# Recognition of a Chitinivorax anti-anti-sigma factor by a minibinder

The target was an anti-anti-sigma factor from Chitinivorax, or possibly one domain of that protein.

Target sequence: MQIRTERSDRKMKLILAGYFTFDAYREFKNQYTPLLESGDFSELEIDLGQVEYLDSSALGMLLLLRERMDNKPVVLSNAQGTVKQVLEVANFHHLFTMR

The site was largely helical, with a nonpolar surface formed by the target's F22, Y25, L59, G60, M61, L63, L64, V89 and A90. Its polar residues included R26, D55, S56, R66, E67 and N91. A 94-residue minibinder addressed it through helices 3 and 4 and nearby loops.

Starting design: MTLEEVLEEMRKVREELASKKDLSEIIPELMRTTDEFDKLLEENGNDNGADHVEFLDMFVKDMTRNKSLRIILLLYASDLIDLVEKLLKRERRQ

Structure prediction before any mutation:
């Protein structure tokens, strides 16, 4: 999985591409951990538009990220196809802002 | 435990998840079996920086009132079974 980071003012965006599965956890954690440590942002967006596949481990990773964000909103954006369907089955709109 | 024993226990847990059995009876067994798998991965140098039982903790913690929890745990057990089967296939090839 490939990850790009974009910043606009105090809003951070991680753009994910490829397979969001168990094997991606080390890279995903390494990309967001410095952002959490800095504390200089108000919102984190995870752009799923280029994610081809998402498994149940990825759902766990997103929940863990949400906990580490400690009341700062996490946005899940641009989910498509089977990725969107899995997020709907998990009812993630109760836990995340989805757009 | 061995990978074969983890596989058998996880398949049993998946069958229970597919039944109407109370999740409160199943989750401790799923947690224990998943923890044994994580120990086997660590012992064999398969450390991707992830802890499968930690993801289960998050599912239970954040989704306790979610009607989809059983379905999510079924998906998770199936994903773990697939991973164990791949590791066993690789092991037998040697």
């Amino acid at each position: 999985m490939q990850i790009r980071t974009e910043r606009s003012d105090r809003k951070m965006k991680l753009i994910l591409a490829g397979y969001f599965t168990f094997d991606a956890y080390r890279e995903f954690k390494n990309q967001y951990t410095p952002l959490l440590e800095s504390g200089d942002f108000s919102e984190l967006e995870i752009d799923l538009g280029q994610v081809e596949y998402l498994d149940s481990s990825a759902l766990g990773m997103l929940l863990l990220l949400r906990e580490r964000m400690d009341n700062k909103p996490v946005v899940l954006s641009n989910a498509q196809g089977t990725v969107k369907q899995v997020l709907e089955v998990a009812n993630f709109h109760h836990l995340f802002t989805m757009r | 435990m061995t990978l074969e024993e983890v596989l058998e226990e996880m398949r049993k847990v998946r069958e229970e998840l597919a039944s109407k059995k109370d999740l409160s009876e199943i989750i401790p067994e799923l947690m224990r079996t998943t923890d044994e798998f994580d120990k086997l991965l660590e012992e064999n140098g398969n450390d991707n920086g992830a802890d499968h039982v930690e993801f289960l903790d998050m599912f239970v913690k954040d989704m306790t009132r979610n009607k989809s929890l059983r379905i999510i745990l079924l998906l998770y057990a199936s994903d773990l079974i697939d991973l164990v089967e791949k590791l066993l296939k690789r092991e037998r090839r040697q």

All structures and effects on binding described here were computed, not measured. Each mutant was made from, and compared with, the best design so far, called the reference. Substitutions always refer to the binder.

## 1. F55N

F55N lowered predicted affinity. In helix 3 of the binder, F55 had lain across the target's F22, Y25, S57, G60 and M61, whereas asparagine kept only G60. Glycine has no side chain and leaves room for a broad ring, a space that a small polar amide probably filled poorly. The starting design remained the reference.

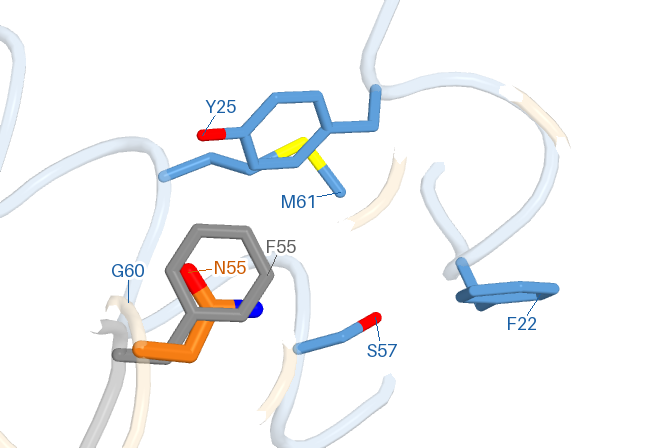
F55N beside the target's F22, Y25, S57, G60 and M61, with the old side chain gray, the new one orange and target residues blue. Here and below, any dashes link polar atoms that lie close in one sampled model; the text counts only contacts that most of the models share.

## 2. F59Y

Predicted affinity was much lower with F59Y, which was discarded. F59, one turn further along helix 3, had rested on the target's L59, G60 and L63. The mutant could not be placed reliably, so its contacts were unknown. Tyrosine adds only a hydroxyl, suggesting that this nonpolar patch lacked either room or a hydrogen-bond partner for it.

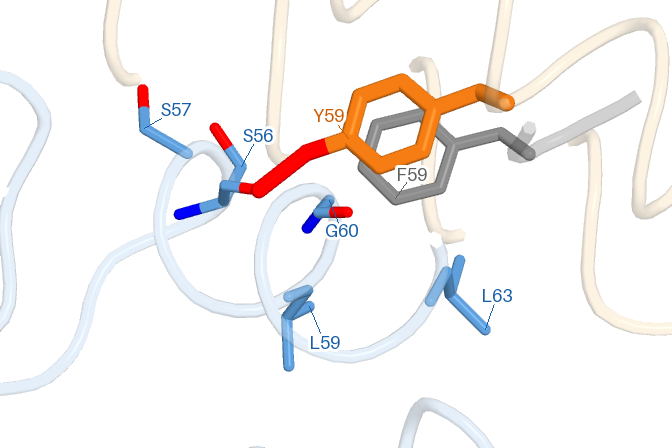
F59Y with the target's S56, S57, L59, G60 and L63.

## 3. M58I, F59H and Y76I

Together, M58I, F59H and Y76I gave far lower predicted affinity and were dropped. In helix 3, M58 had spanned the target's L63, L64 and E67 beside the patch covered by F59, while Y76 in helix 4 had met the target's S56. No dependable binding arrangement emerged. Histidine, like tyrosine, brought polarity to position 59, but either of the shorter, branched isoleucines could also have contributed.

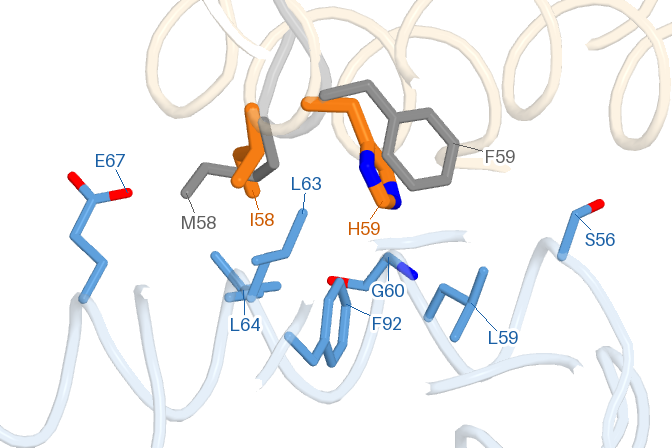
F59H and M58I, laid onto the earlier design's pose, near the target's L59, G60, L63, L64 and E67.

## 4. H52Y

H52Y raised predicted affinity and became the reference. Both side chains at this helix 3 position contacted the target's F22, but the surroundings changed. The binder's Y76 and D79 now met F22, its A50 and F55 no longer did, and its N48 exchanged packing for a hydrogen bond to the F22 backbone. The larger ring may have seated the binder better around this target residue.

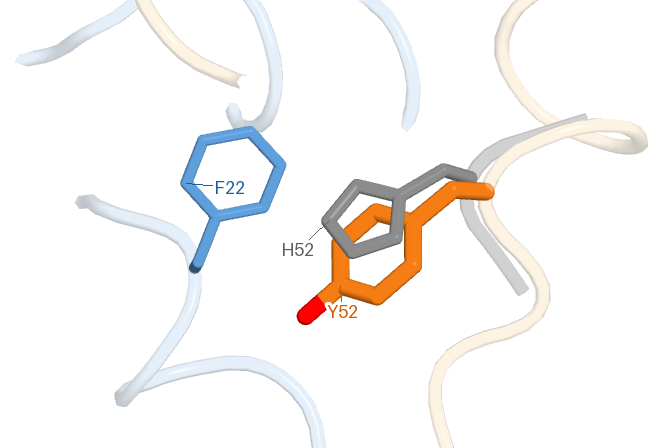
H52Y next to the target's F22.

## 5. G49V, A50G and D79L

The combination of G49V, A50G and D79L sharply reduced predicted affinity and was rejected. In the binder's loop before helix 3, G49 had only grazed the target's Y25 and R26, while A50 had leaned on Y25. D79 in helix 4 had hydrogen-bonded to the side chain and backbone of the target's S56, which leucine's side chain cannot do. The mutant's placement was uncertain, and lost hydrogen bonds could not be distinguished from altered loop geometry as the cause.

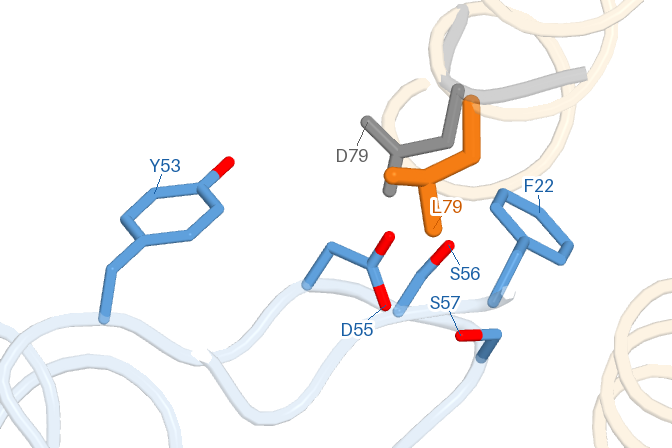
D79L, overlaid on the earlier design's pose, with the target's F22, Y53, D55, S56 and S57.

## 6. L75M

L75M left predicted affinity essentially unchanged. L75 in helix 4 had brushed the target's S56, and methionine reached V86 as well, though just as lightly. Exchanging one nonpolar side chain for another apparently mattered little with such loose contact. The reference kept leucine.

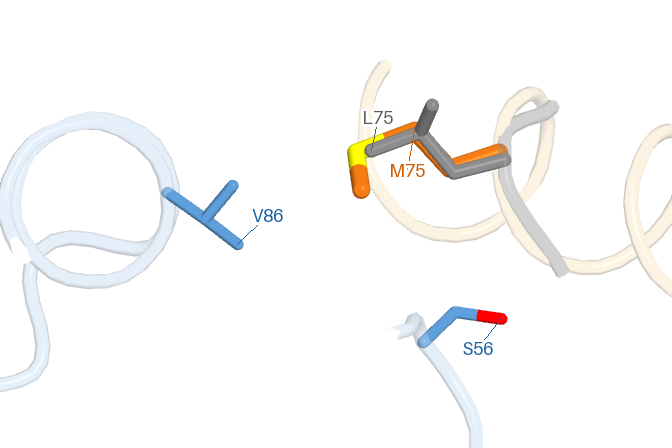
L75M near the target's S56 and V86.

## 7. N48Y, A50K and F55Y

With N48Y, A50K and F55Y, predicted affinity fell steeply, and none was retained. In the binder's loop, Y48 packed against the target's F22 but lacked the hydrogen bonds N48 had made to the backbone at F22 and R26. K50 found no lasting partner where alanine had met the target's Y25. In helix 3, Y55 kept the target's G60 and M61 but exchanged Y25 for S57.

The binder's D62 also lost its salt bridge to the target's R66. Weaker anchoring around the loop was a plausible explanation, although no substitution could be singled out.

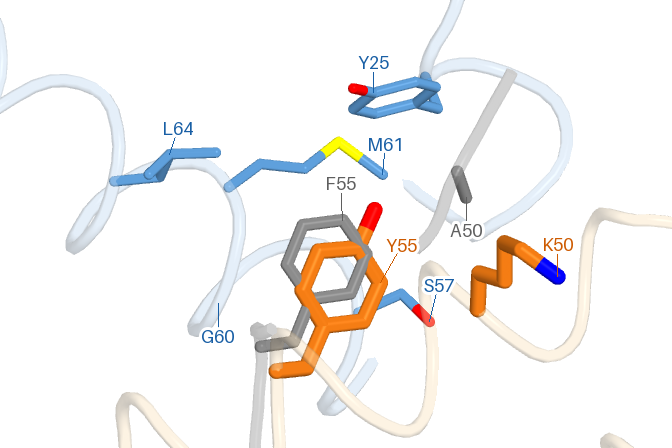
F55Y and A50K with the target's Y25, S57, G60, M61 and L64.

## 8. D51E

Predicted affinity was about the same with D51E, so the reference stood. D51, in the same loop, had made no persistent contact, whereas the longer glutamate reached the target's F22 and Y25. Meanwhile, the binder's D47 and N48 lost hydrogen bonds to the target's R26 and F22, respectively, and its A50 left Y25. The gains and losses may have cancelled.

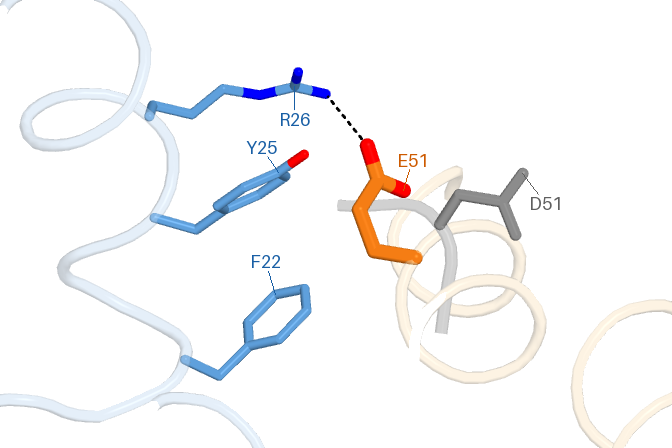
D51E alongside the target's F22, Y25 and R26.

## 9. F55N

F55N, now in the design carrying Y52, produced much lower predicted affinity and was again set aside. Asparagine still touched the target's Y25 and G60 but lost M61. A new salt bridge between the binder's D47 and the target's R26 did not compensate. Losses in both backgrounds pointed to a need for a large nonpolar surface at position 55.

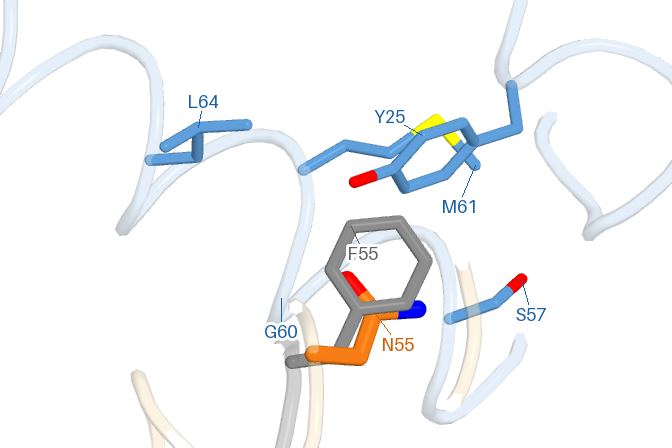
F55N among the target's Y25, S57, G60, M61 and L64.

## 10. Y76P

Y76P caused a large drop in predicted affinity and was not kept. Y76 had rested against the target's F22 and S56, and the mutant yielded no trustworthy model of the complex. Proline removes both the ring and the backbone NH needed for helical hydrogen bonding, so it may have distorted helix 4 as well as costing packing.

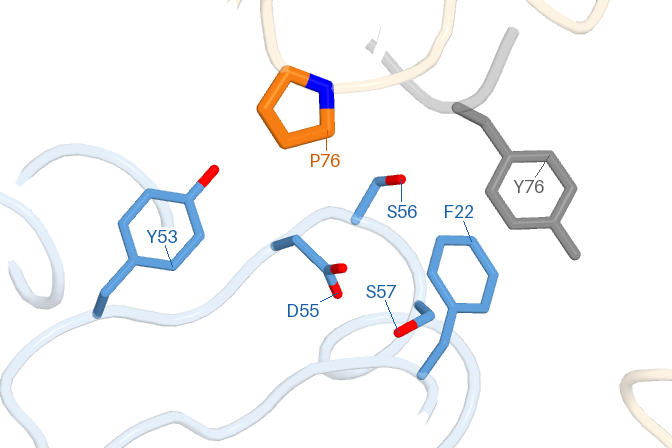
Y76P, superimposed on the earlier design's pose, with the target's F22, Y53, D55, S56 and S57.

## 11. F55A, S68N and L75N

The mutant carrying F55A, S68N and L75N had far lower predicted affinity, leaving the reference in place. A55 retained only the target's G60, losing Y25 and M61. In helix 4, N68 preserved serine's hydrogen bond to the backbone of the target's V89 and added packing there, while N75 skimmed S56 as leucine had. The missing ring was the likeliest cause given the F55N results, though it was not isolated here.

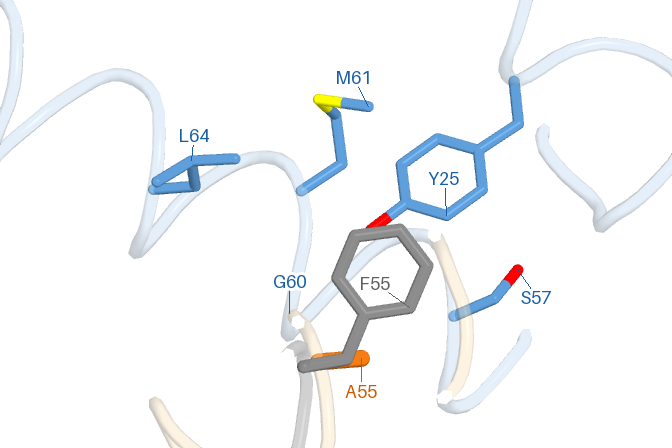
F55A facing the target's Y25, S57, G60, M61 and L64.

## 12. D62Y

Predicted affinity was higher with D62Y, which was carried forward. Near the end of helix 3, D62 had touched the target's L63 and formed a salt bridge with R66. Tyrosine gave up that bridge but packed against the target's L63, E67 and L95 and hydrogen-bonded to E67. Exposed salt bridges compete with water and often contribute little, so a ring with a polar tip probably suited this mixed surface better.

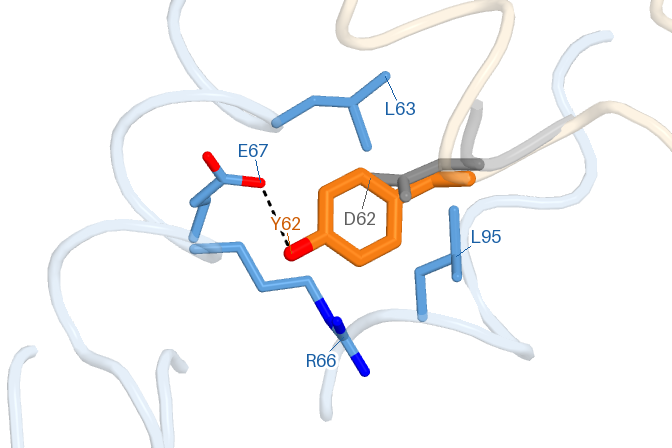
D62Y with the target's L63, R66, E67 and L95.

## 13. S68A

S68A greatly lowered predicted affinity, and serine was retained. Near the start of helix 4, S68 had hydrogen-bonded to the backbone of the target's V89. The alanine mutant had no well-defined position on the target. Since only a hydroxyl was removed, that bond probably helped hold the helix in place. Asparagine had preserved it earlier, although that mutant had also scored far lower with its other substitutions.

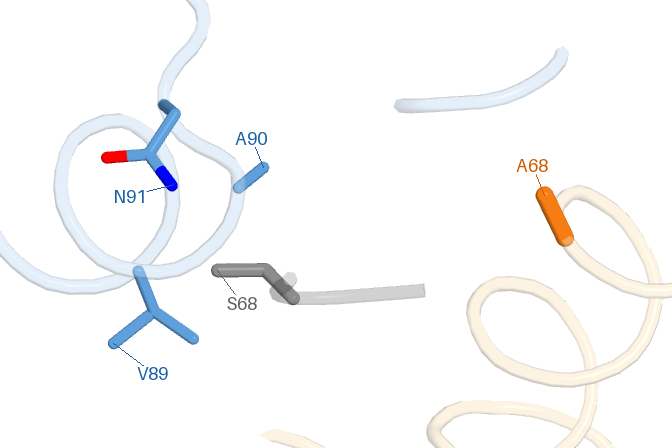
S68A, mapped onto the earlier design's pose, beside the target's V89, A90 and N91.

## 14. Y62L

Y62L gave lower predicted affinity, so tyrosine stayed. Leucine maintained packing on the target's L63 and E67 but neither reached L95 nor hydrogen-bonded to E67. Aspartate had lacked the same interactions, suggesting that tyrosine's advantage came from its reach, its hydroxyl or both.

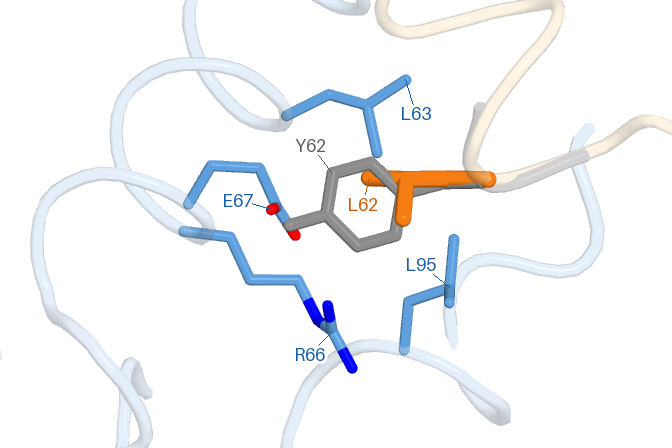
Y62L against the target's L63, R66, E67 and L95.

## 15. M63I, I72V and L75M

Predicted affinity rose with M63I, I72V and L75M, and all were adopted. In the loop between helices 3 and 4, I63 contacted the target's L63, where methionine had met A90. In helix 4, V72 kept the target's A90 and added L59, while M75 made firmer contact with S56. The binder's N66 lost its hydrogen bonds to the target's A90 and N91.

A closer nonpolar fit may have outweighed those losses. L75M alone had been neutral in an earlier reference, but the individual contributions here remained unresolved.

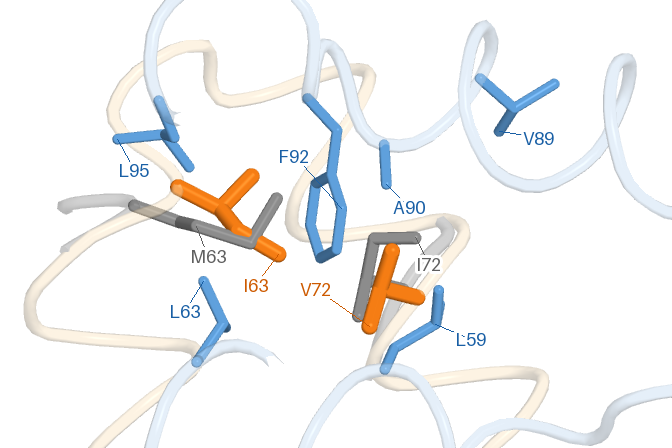
I72V and M63I near the target's L59, L63, V89, A90, F92 and L95.

## 16. D79N

Predicted affinity was lower with D79N, which was not adopted. D79 in helix 4 had sat near the like-charged D55 of the target while hydrogen-bonding to the side chain and backbone of S56. Asparagine removed the repulsion and hydrogen-bonded to D55, but lost the bonds to S56. A carboxylate is a stronger acceptor than an amide, and its hold on S56 apparently outweighed the unfavorable charge.

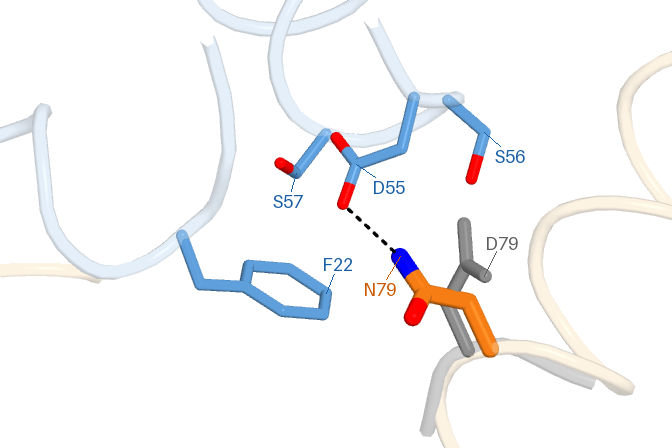
D79N with the target's F22, D55, S56 and S57.

## The final design

The best design overall was mutant 15, carrying H52Y, D62Y, M63I, I72V and L75M. Its interface was modelled with confidence, and its predicted affinity was far higher than that of the starting design.

Final sequence: MTLEEVLEEMRKVREELASKKDLSEIIPELMRTTDEFDKLLEENGNDNGADYVEFLDMFVKYITRNKSLRIVLLMYASDLIDLVEKLLKRERRQ

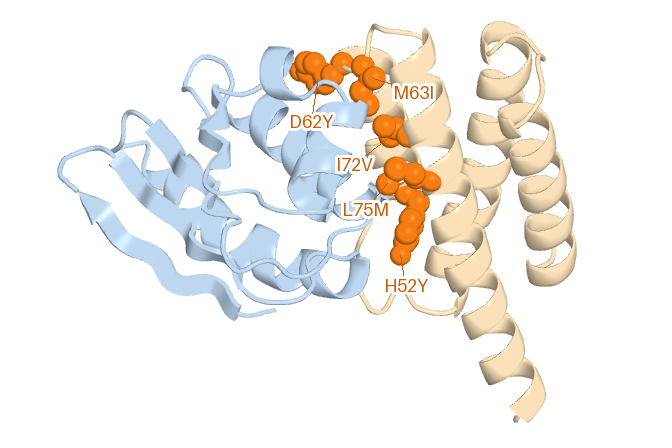
The whole final complex, with the target pale blue, the binder pale orange and side chains that differ from the start as orange spheres.

## What the target favored

The predictions favored a nonpolar center, with the binder's F55 over the target's Y25, G60 and M61, and its F59 against L59, G60 and L63. At binder position 62, tyrosine was preferred to aspartate or leucine, reaching the target's L95 and hydrogen-bonding to E67. Tyrosine also outperformed histidine at position 52, although it was not a persistent contact in the final model. The binder's I63, V72 and M75 were favored as a set.

Polar anchors flanked this center: the binder's S68 bonded to the backbone of the target's V89, and its D79 to the target's S56. The predictions argued against removing the hydroxyl at 68 or replacing the carboxylate at 79, even to relieve repulsion. They also disfavored small polar residues at 55, added polarity at 59 and proline at 76 within helix 4.